A nanobody against thymidylate kinase

The target is thymidylate kinase from Gammaproteobacteria.

Target sequence: MSYARGRLITLEGGEGAGKTTQARFIAAWLRAQGREVVTTREPGGSPLAEAIRRLVLADWNEGVAPITELLLIFAARSAHLQATVLPALQRGCDVVCDRFVDASWAYQGAGRGVEAHKLAAIEQMVLGDLRPDLTLVFDIDPSVGLARAQGRGDTNRFEAETLAFMQRVRQAYLDRAASEPQRCVVIDASLPSDAVGERIQKILEQRL

Starting nanobody, numbered sequentially along the chain: EVQLVESGGGLVQAGGSLRLSCVASGIDIEDHAMAWYRQPPGNERDWVATILLFGIFYADSVKGRFTVSRDNAKNTLYLQMNSLEPEDTATYYCWDFNDGIWGQGTLVTVSS

A model of the two together, with the target as the first chain:
Amino acid sequence: MSYARGRLITLEGGEGAGKTTQARFIAAWLRAQGREVVTTREPGGSPLAEAIRRLVLADWNEGVAPITELLLIFAARSAHLQATVLPALQRGCDVVCDRFVDASWAYQGAGRGVEAHKLAAIEQMVLGDLRPDLTLVFDIDPSVGLARAQGRGDTNRFEAETLAFMQRVRQAYLDRAASEPQRCVVIDASLPSDAVGERIQKILEQRL
Amino acid sequence: EVQLVESGGGLVQAGGSLRLSCVASGIDIEDHAMAWYRQPPGNERDWVATILLFGIFYADSVKGRFTVSRDNAKNTLYLQMNSLEPEDTATYYCWDFNDGIWGQGTLVTVSS
Repeated sequence: MSYARGRLITLEGGEGAGKTTQARFIAAWLRAQGREVVTTREPGGSPLAEAIRRLVLADWNEGVAPITELLLIFAARSAHLQATVLPALQRGCDVVCDRFVDASWAYQGAGRGVEAHKLAAIEQMVLGDLRPDLTLVFDIDPSVGLARAQGRGDTNRFEAETLAFMQRVRQAYLDRAASEPQRCVVIDASLPSDAVGERIQKILEQRL
Repeated sequence: EVQLVESGGGLVQAGGSLRLSCVASGIDIEDHAMAWYRQPPGNERDWVATILLFGIFYADSVKGRFTVSRDNAKNTLYLQMNSLEPEDTATYYCWDFNDGIWGQGTLVTVSS
């Protein structure tokens, strides 16, 4: 990690937040500023990391314990860092990454119940001093998003357990953003995509 | 454009099994929250199961009998239905939470 390092920009948020569209916008905006940009995602982002993604997301009859899930995700993250993220940053390339370490705190931590001290330990082991330079947290209330996605007057319902899980994930993202306001910016993802893009452009101009 | 196409419905005797498929285009289903719903004749749509990035959830009425899964290489969501009961008779829908898009449905009829 030497001089002229590129910048690591991460996108975080639950399902339905529109991160893929905005990741493309961010990459295009950075390239228009003369930056070399790698776009990537987690879990995945390298051949080994993609293989691990397939393992952790597969439907296993024995189930996948939360600690096993955490270990597999961080193994994928380690492979991704070594093969893709760190080499790009070292050559001065910006990296736009769809989900990163904050996702583990949200999903494996708050969602799945893995204790904070275990997350902190494996984060230190795998990331060391590496931290994103900017994290965009795309926030949407899953209950409002569900109602809007199904349309008004739709009587279909999610199981309460599903919504509870999504709310735990959402709250964990908001809590992390509040604890690191210099790195994290919360974006109202309930807005139209163009409005979200305009907000992001202003953030990029201000923070980068 | 996002499209979801369900198939695999049909007539089956009580106690039997069916496997429903939902083929998606315009999205990668592994990156979306996906669900199965069903609409019994003359009734409202009922939630059946949801598959998230890191979570799978089932309605109490189908737990232990139904299994949701994905085949990401085929961009297909599955619902394996075992030990079917007449109360499972419904049109089954695949739903993409992220885009708010429904499939057109596939009819399952369970005879007693």

All structures and binding outcomes here are computational predictions, and none has been measured.

Mutant 1. H32K/I56R improves predicted binding. In CDR2, I56 has no stable contact, whereas the longer, polar R56 hydrogen-bonds to the backbone of target L57 and lies against target D59. K32, in CDR1, only grazes target E15, so the arginine is the likelier contributor. Framework Y37 also gains a hydrogen bond to target E159. Both changes enter the running best.

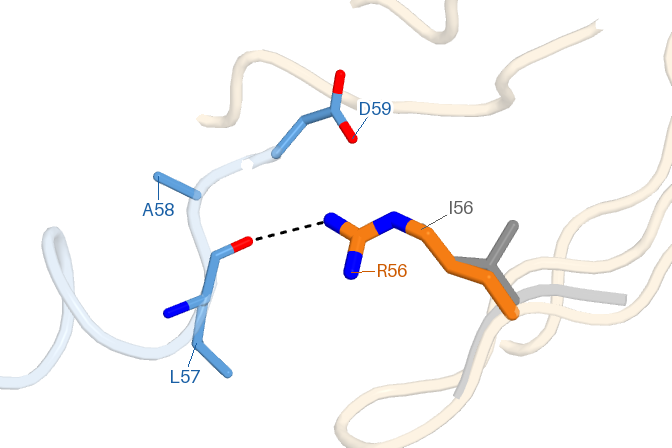
I56R beside target L57, A58 and D59, with the old side chain gray, the new one orange and target residues blue. The close-ups each come from a single predicted structure, whose polar contacts are dashed; the discussion ignores those that don't recur across predictions.

Mutant 2. D31N/F57Y is predicted to weaken binding greatly. In the running best, CDR1's D31 forms a salt bridge with target R53, and CDR2's F57 rests on target E161, T162 and F165. The changes remove a charge and add a hydroxyl, but the mutant cannot be placed reliably, so contacts offer no explanation. Neither is kept.

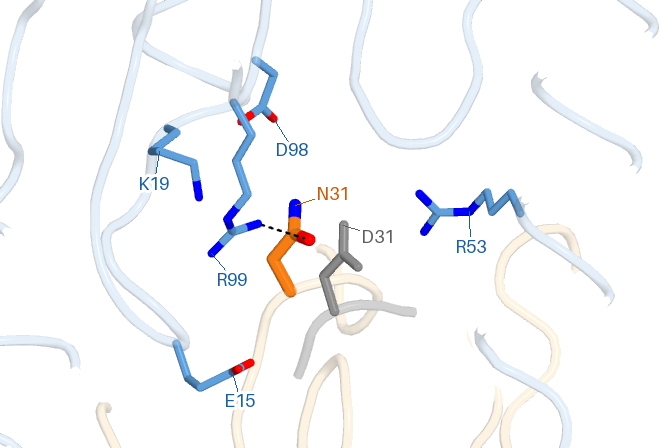
D31N with target E15, K19, R53, D98 and R99.

Mutant 3. With R56K/G100A, predicted binding is sharply reduced. K56 forms a salt bridge with target D59 but lacks arginine's hydrogen bond to the target L57 backbone, suggesting that positive charge alone may not suffice. In CDR3, A100 just brushes target R148, and N98 loses its hydrogen bond to the target E15 backbone. The running best stands.

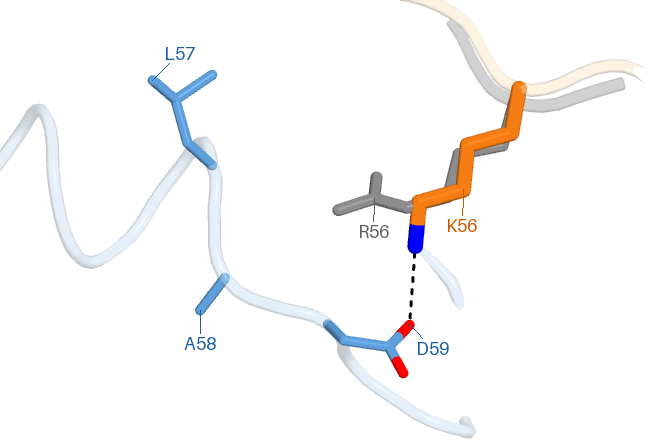
R56K near target L57, A58 and D59.

Mutant 4. T50S/F54L, both in CDR2, is predicted to be very harmful. The F54 ring sits among target P43, L57, E69, I73 and Y107, while leucine reaches only target V56 and E69, probably leaving this largely hydrophobic pocket underfilled. S50 stays against target T162 and adds a hydrogen bond to it, yet the pair is discarded.

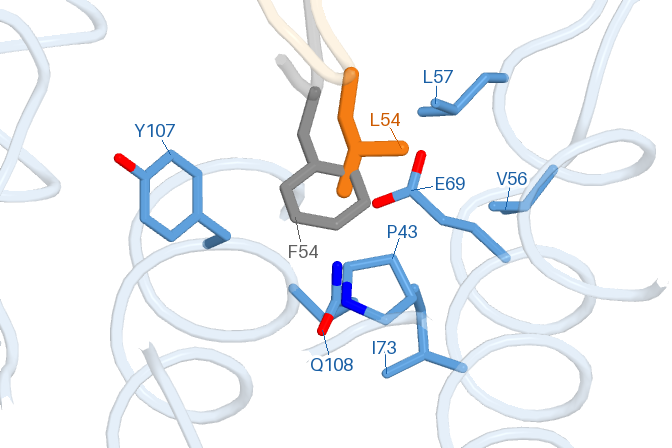
F54L among target P43, V56, L57, E69, I73 and Y107.

Mutant 5. D31Y/L53E reduces predicted binding. Y31 gives up the salt bridge to target R53 for glancing contacts. In CDR2, E53 trades leucine's packing on target L57 and R99 for salt bridges with target R53 and R99. It also brings negative charge close to target E15, which may offset those gains, and binder F54 loses contact with target E69. Both changes are dropped.

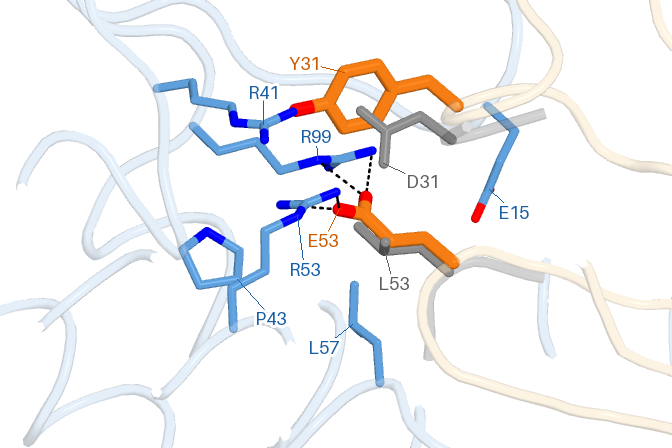
L53E and D31Y with target E15, R41, R53, L57 and R99.

Mutant 6. F97Y/N98D/G100N, all in CDR3, is predicted to strengthen binding. Y97 keeps phenylalanine's contacts with target L146 and M166, adds target E15 and G145, and makes a backbone hydrogen bond with target R148. D98 hydrogen-bonds to the backbone of target G16, where N98 uses that of E15. N100 lies against target R148, whereas glycine has no lasting contact. The broader CDR3 footprint plausibly explains the gain, and all three join the running best.

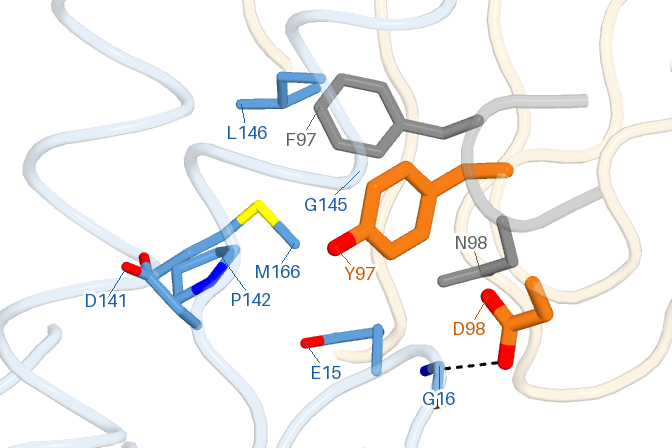
F97Y and N98D beside target E15, G16, G145, L146 and M166.

Mutant 7. Predicted binding falls steeply with F54M/D98P. Methionine retains most of the ring's partners but misses target P43, and its flexible chain may fill the pocket less snugly. P98 still touches target G16 but loses the hydrogen bond, and neighboring Y97 parts from target E15. The running best is retained.

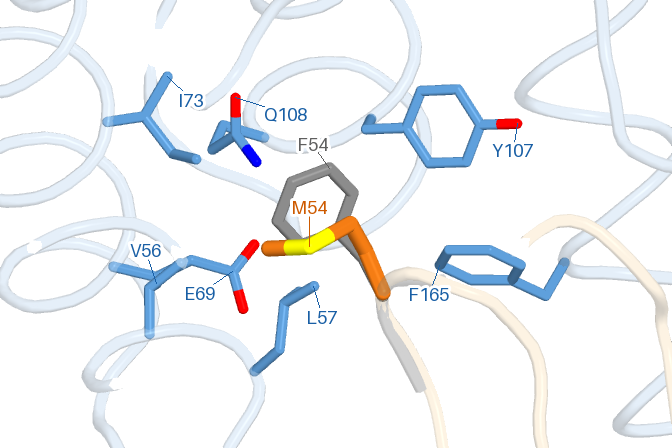
F54M among target L57, E69, I73 and Y107.

Mutant 8. F54I/N100S is predicted to weaken binding substantially. Isoleucine holds target L57 and E69 but not P43, I73 or Y107, again suggesting that an aliphatic side chain is a poor substitute for the ring. The shorter S100 scarcely reaches target R148, and binder R56, W95 and Y97 also shed contacts. Neither change is adopted.

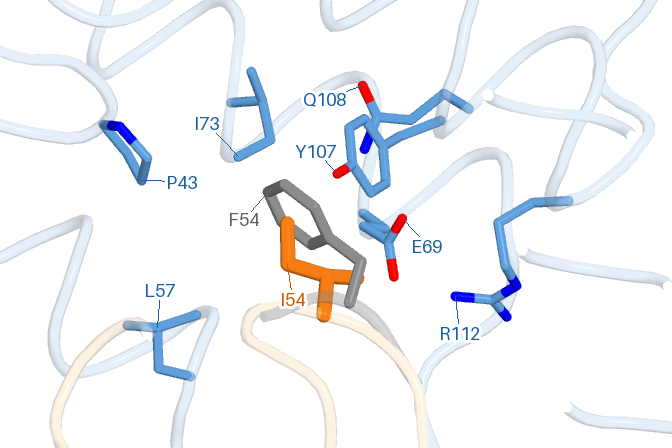
F54I with target P43, L57, E69, I73 and Y107.

Mutant 9. For D31N/L53P, predicted binding is much reduced. N31 keeps a hydrogen bond to target R53, without the charge pairing. Proline only skims target L57 and R99, against which leucine packs, and binder R56 loses its hydrogen bond to the target L57 backbone, perhaps because proline distorts CDR2. The mutant is set aside.

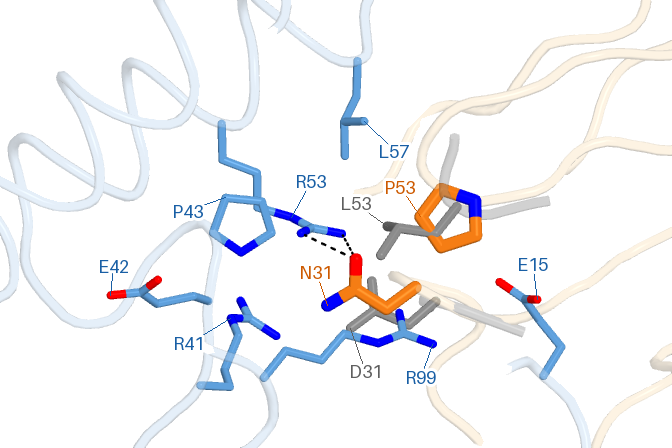
L53P and D31N near target E15, R53, L57 and R99.

Mutant 10. A33V/F57V is predicted to be strongly harmful. In CDR1, valine contacts target E15 as alanine does. V57 loses target F165 and hardly meets E161 and T162, so it is probably too small for the surface that phenylalanine covers. Framework K63 also loses its salt bridge to target E161. The running best stays.

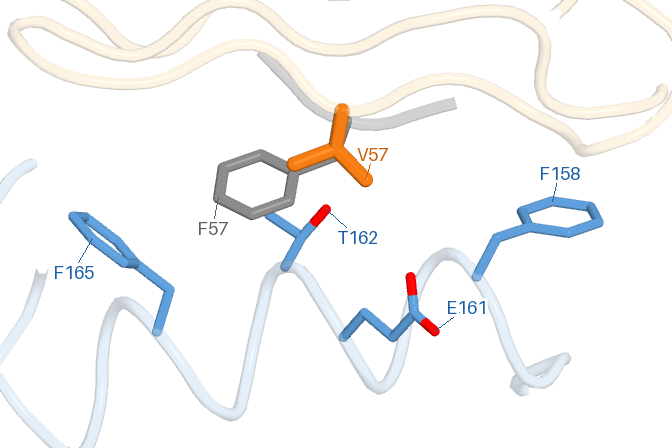
F57V facing target F158, E161, T162 and F165.

Mutant 11. E30D/D31E leaves predicted binding essentially unchanged. D30 preserves the salt bridges to target R41 and R53, while E31 keeps the one to target R53 and adds another to R99. This arginine-rich patch appears to accept either acid at these CDR1 positions. With no clear gain, the running best keeps E30 and D31.

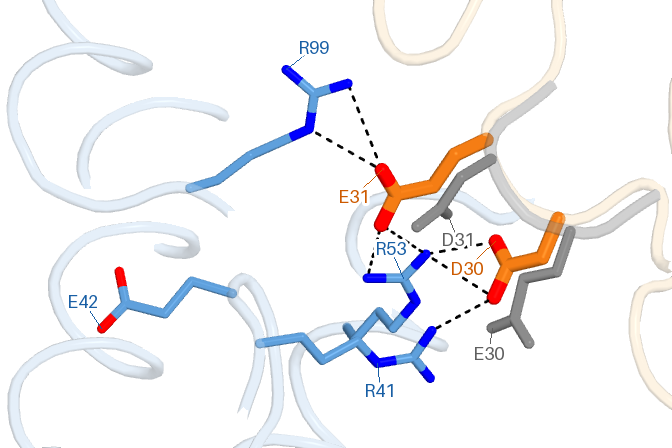
D31E and E30D with target R41, R53 and R99.

Mutant 12. D31G/T50D greatly reduces predicted binding. Glycine removes the salt bridge to target R53, and binder E30 now lies near the like charge of target E50. D50 adds a hydrogen bond to target T162, but may pay a cost for placing a charge in the interface. Both are rejected.

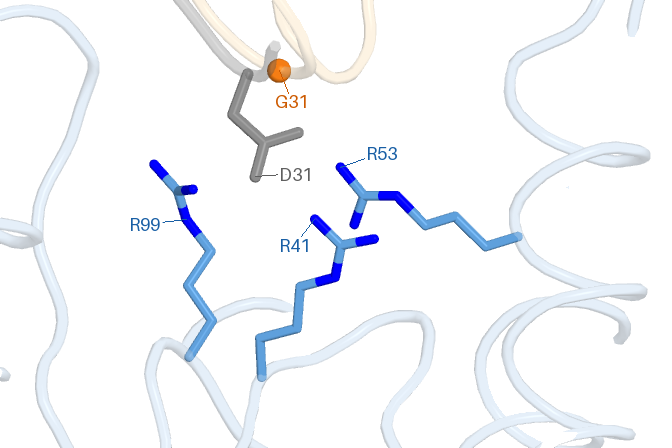
D31G near target R41, R53 and R99.

Mutant 13. L53G/F54L is predicted to be severely harmful. It strips away the leucine that contacts target L57 and R99 and shrinks the ring that fills the adjoining pocket. Loss of this hydrophobic bulk is a plausible cause, but no dependable bound structure emerges to show it. The running best is unaltered.

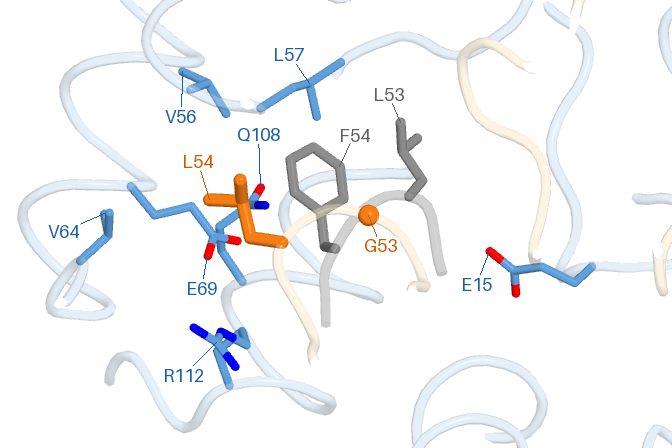
F54L and L53G with target E15, V56, L57 and E69.

Mutant 14. With K32H/A33G, predicted binding is improved. Position 32 returns to histidine, which brushes target E15 where lysine by now has no persistent contact. G33 gives up most of alanine's contact with the same target residue. The contacts do not explain the gain, though glycine may let CDR1 settle more easily. Both changes pass into the running best.

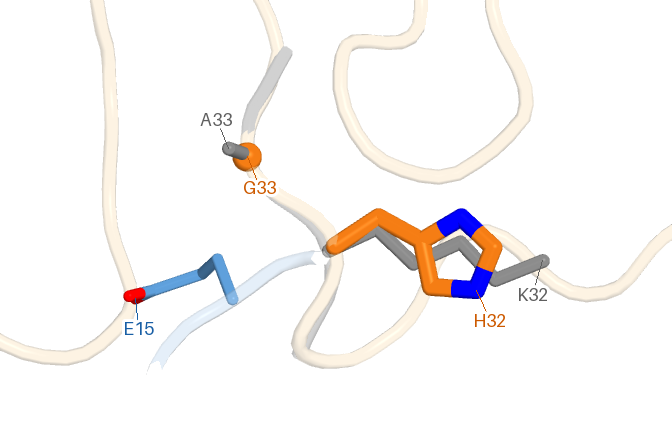
A33G and K32H beside target E15.

Mutant 15. F57R/D98E is predicted to weaken binding considerably. E98 reproduces aspartate's contacts with target E15 and G16, hydrogen bond included. Binder R57 keeps only target T162, losing E161 and F165, so replacing the flat nonpolar ring with a charged chain is the likelier cause. Binder T50 and F54 lose contacts too. Neither change is carried forward.

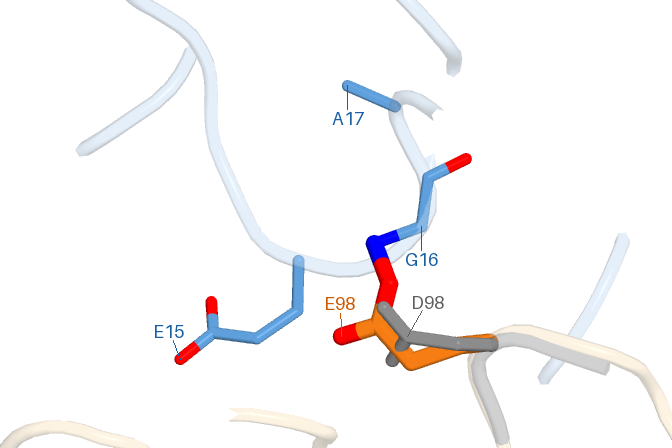
D98E next to target E15, G16 and A17.

Mutant 16. Predicted binding is heavily reduced by L53Y/N100E. Y53 reaches target P43 and Y107 and hydrogen-bonds to the target E42 backbone, but leaves target L57. E100 forms a salt bridge with target R148. Meanwhile, binder D31 and R56 lose their salt bridges to target R53 and D59, suggesting that the new contacts displace established ones. The running best holds.

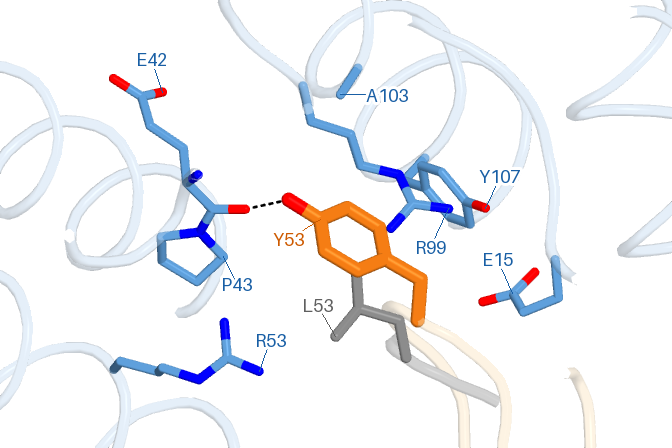
L53Y among target E15, E42, P43, R99 and Y107.

Mutant 17. L53Y/W95Y/D98H is predicted to be very harmful. Y53 again trades target L57 for E42, P43 and Y107. In CDR3, the smaller Y95 keeps target A149 but loses tryptophan's contacts with L146 and R148, while H98 loses the hydrogen bond to target G16. Binder Y97 also leaves target E15 and G16, so a loosened CDR3 may contribute. All three are dropped.

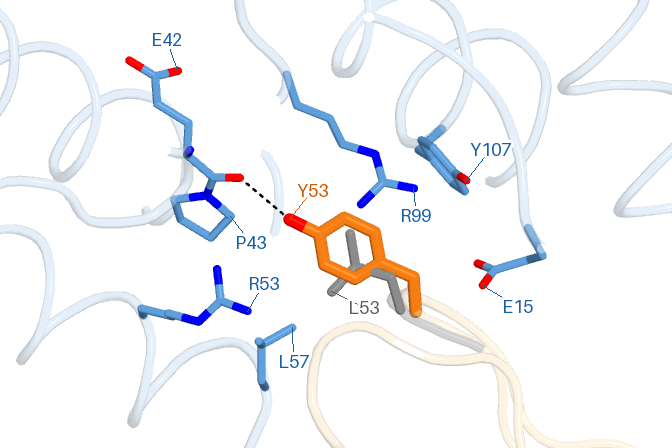
L53Y with target E42, P43, L57, R99 and Y107.

Mutant 18. G33A/T50N/R56W is predicted to weaken binding sharply. A33 regains contact with target E15, and N50 hydrogen-bonds to target T162. W56, however, only grazes target L57, A58 and D59, forfeiting arginine's backbone hydrogen bond and salt bridge. That is the most evident loss, although the other changes may share responsibility. None is kept.

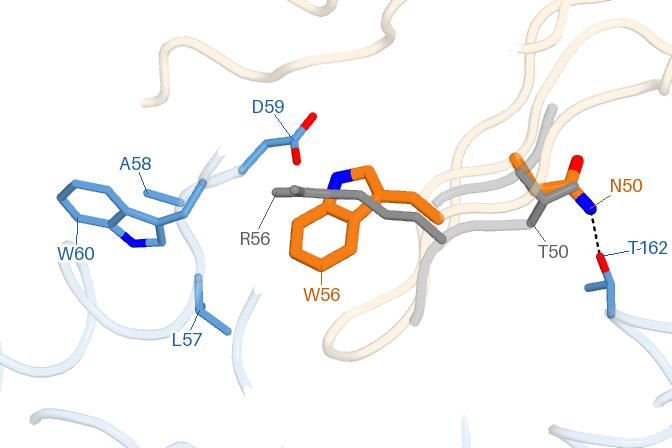
R56W and T50N near target L57, A58, D59 and T162.

The best design overall is mutant 14, which carries A33G/I56R/F97Y/N98D/G100N relative to the start and has much stronger predicted binding, with a confidently modelled interface.

Final sequence: EVQLVESGGGLVQAGGSLRLSCVASGIDIEDHGMAWYRQPPGNERDWVATILLFGRFYADSVKGRFTVSRDNAKNTLYLQMNSLEPEDTATYYCWDYDDNIWGQGTLVTVSS

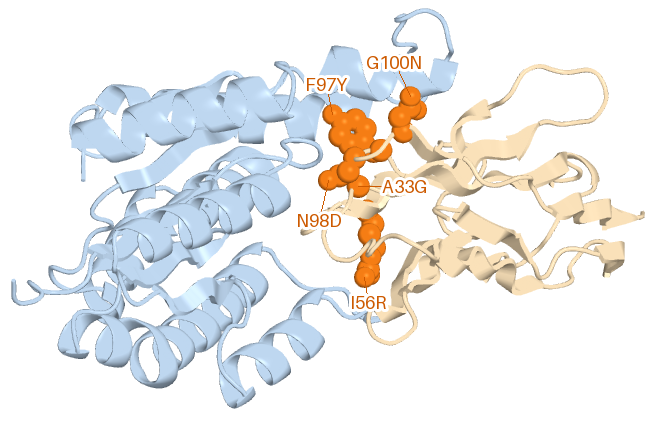
The final complex, with the target pale blue, the binder pale orange and side chains that differ from the start as orange spheres.

Because every mutant combines changes, preferences at single positions are inferences. The predictions favor a hydrophobic CDR2: L52 against target E15, F165 and M166, L53 against target L57 and R99, F54 in the pocket lined by target P43, L57, E69, I73 and Y107, and F57 on target E161, T162 and F165. Framework W47 extends this surface over target F158 and E159. Around it, they favor acids at binder positions 30 and 31 facing target R41 and R53, and arginine at 56 engaging both target D59 and the L57 backbone. In CDR3, they favor aromatic W95 and Y97 around target L146 and R148, D98 hydrogen-bonded to the target G16 backbone, and N100 on target R148. In CDR1, H32 with G33 is preferred.

The predictions argue against replacing either CDR2 phenylalanine, moving away from leucine at 53 or arginine at 56, and removing the charge at 31. An extra polar contact is no guarantee of benefit: serine, aspartate and asparagine at binder position 50 each add a hydrogen bond to target T162, yet each appears only in a mutant with much weaker predicted binding.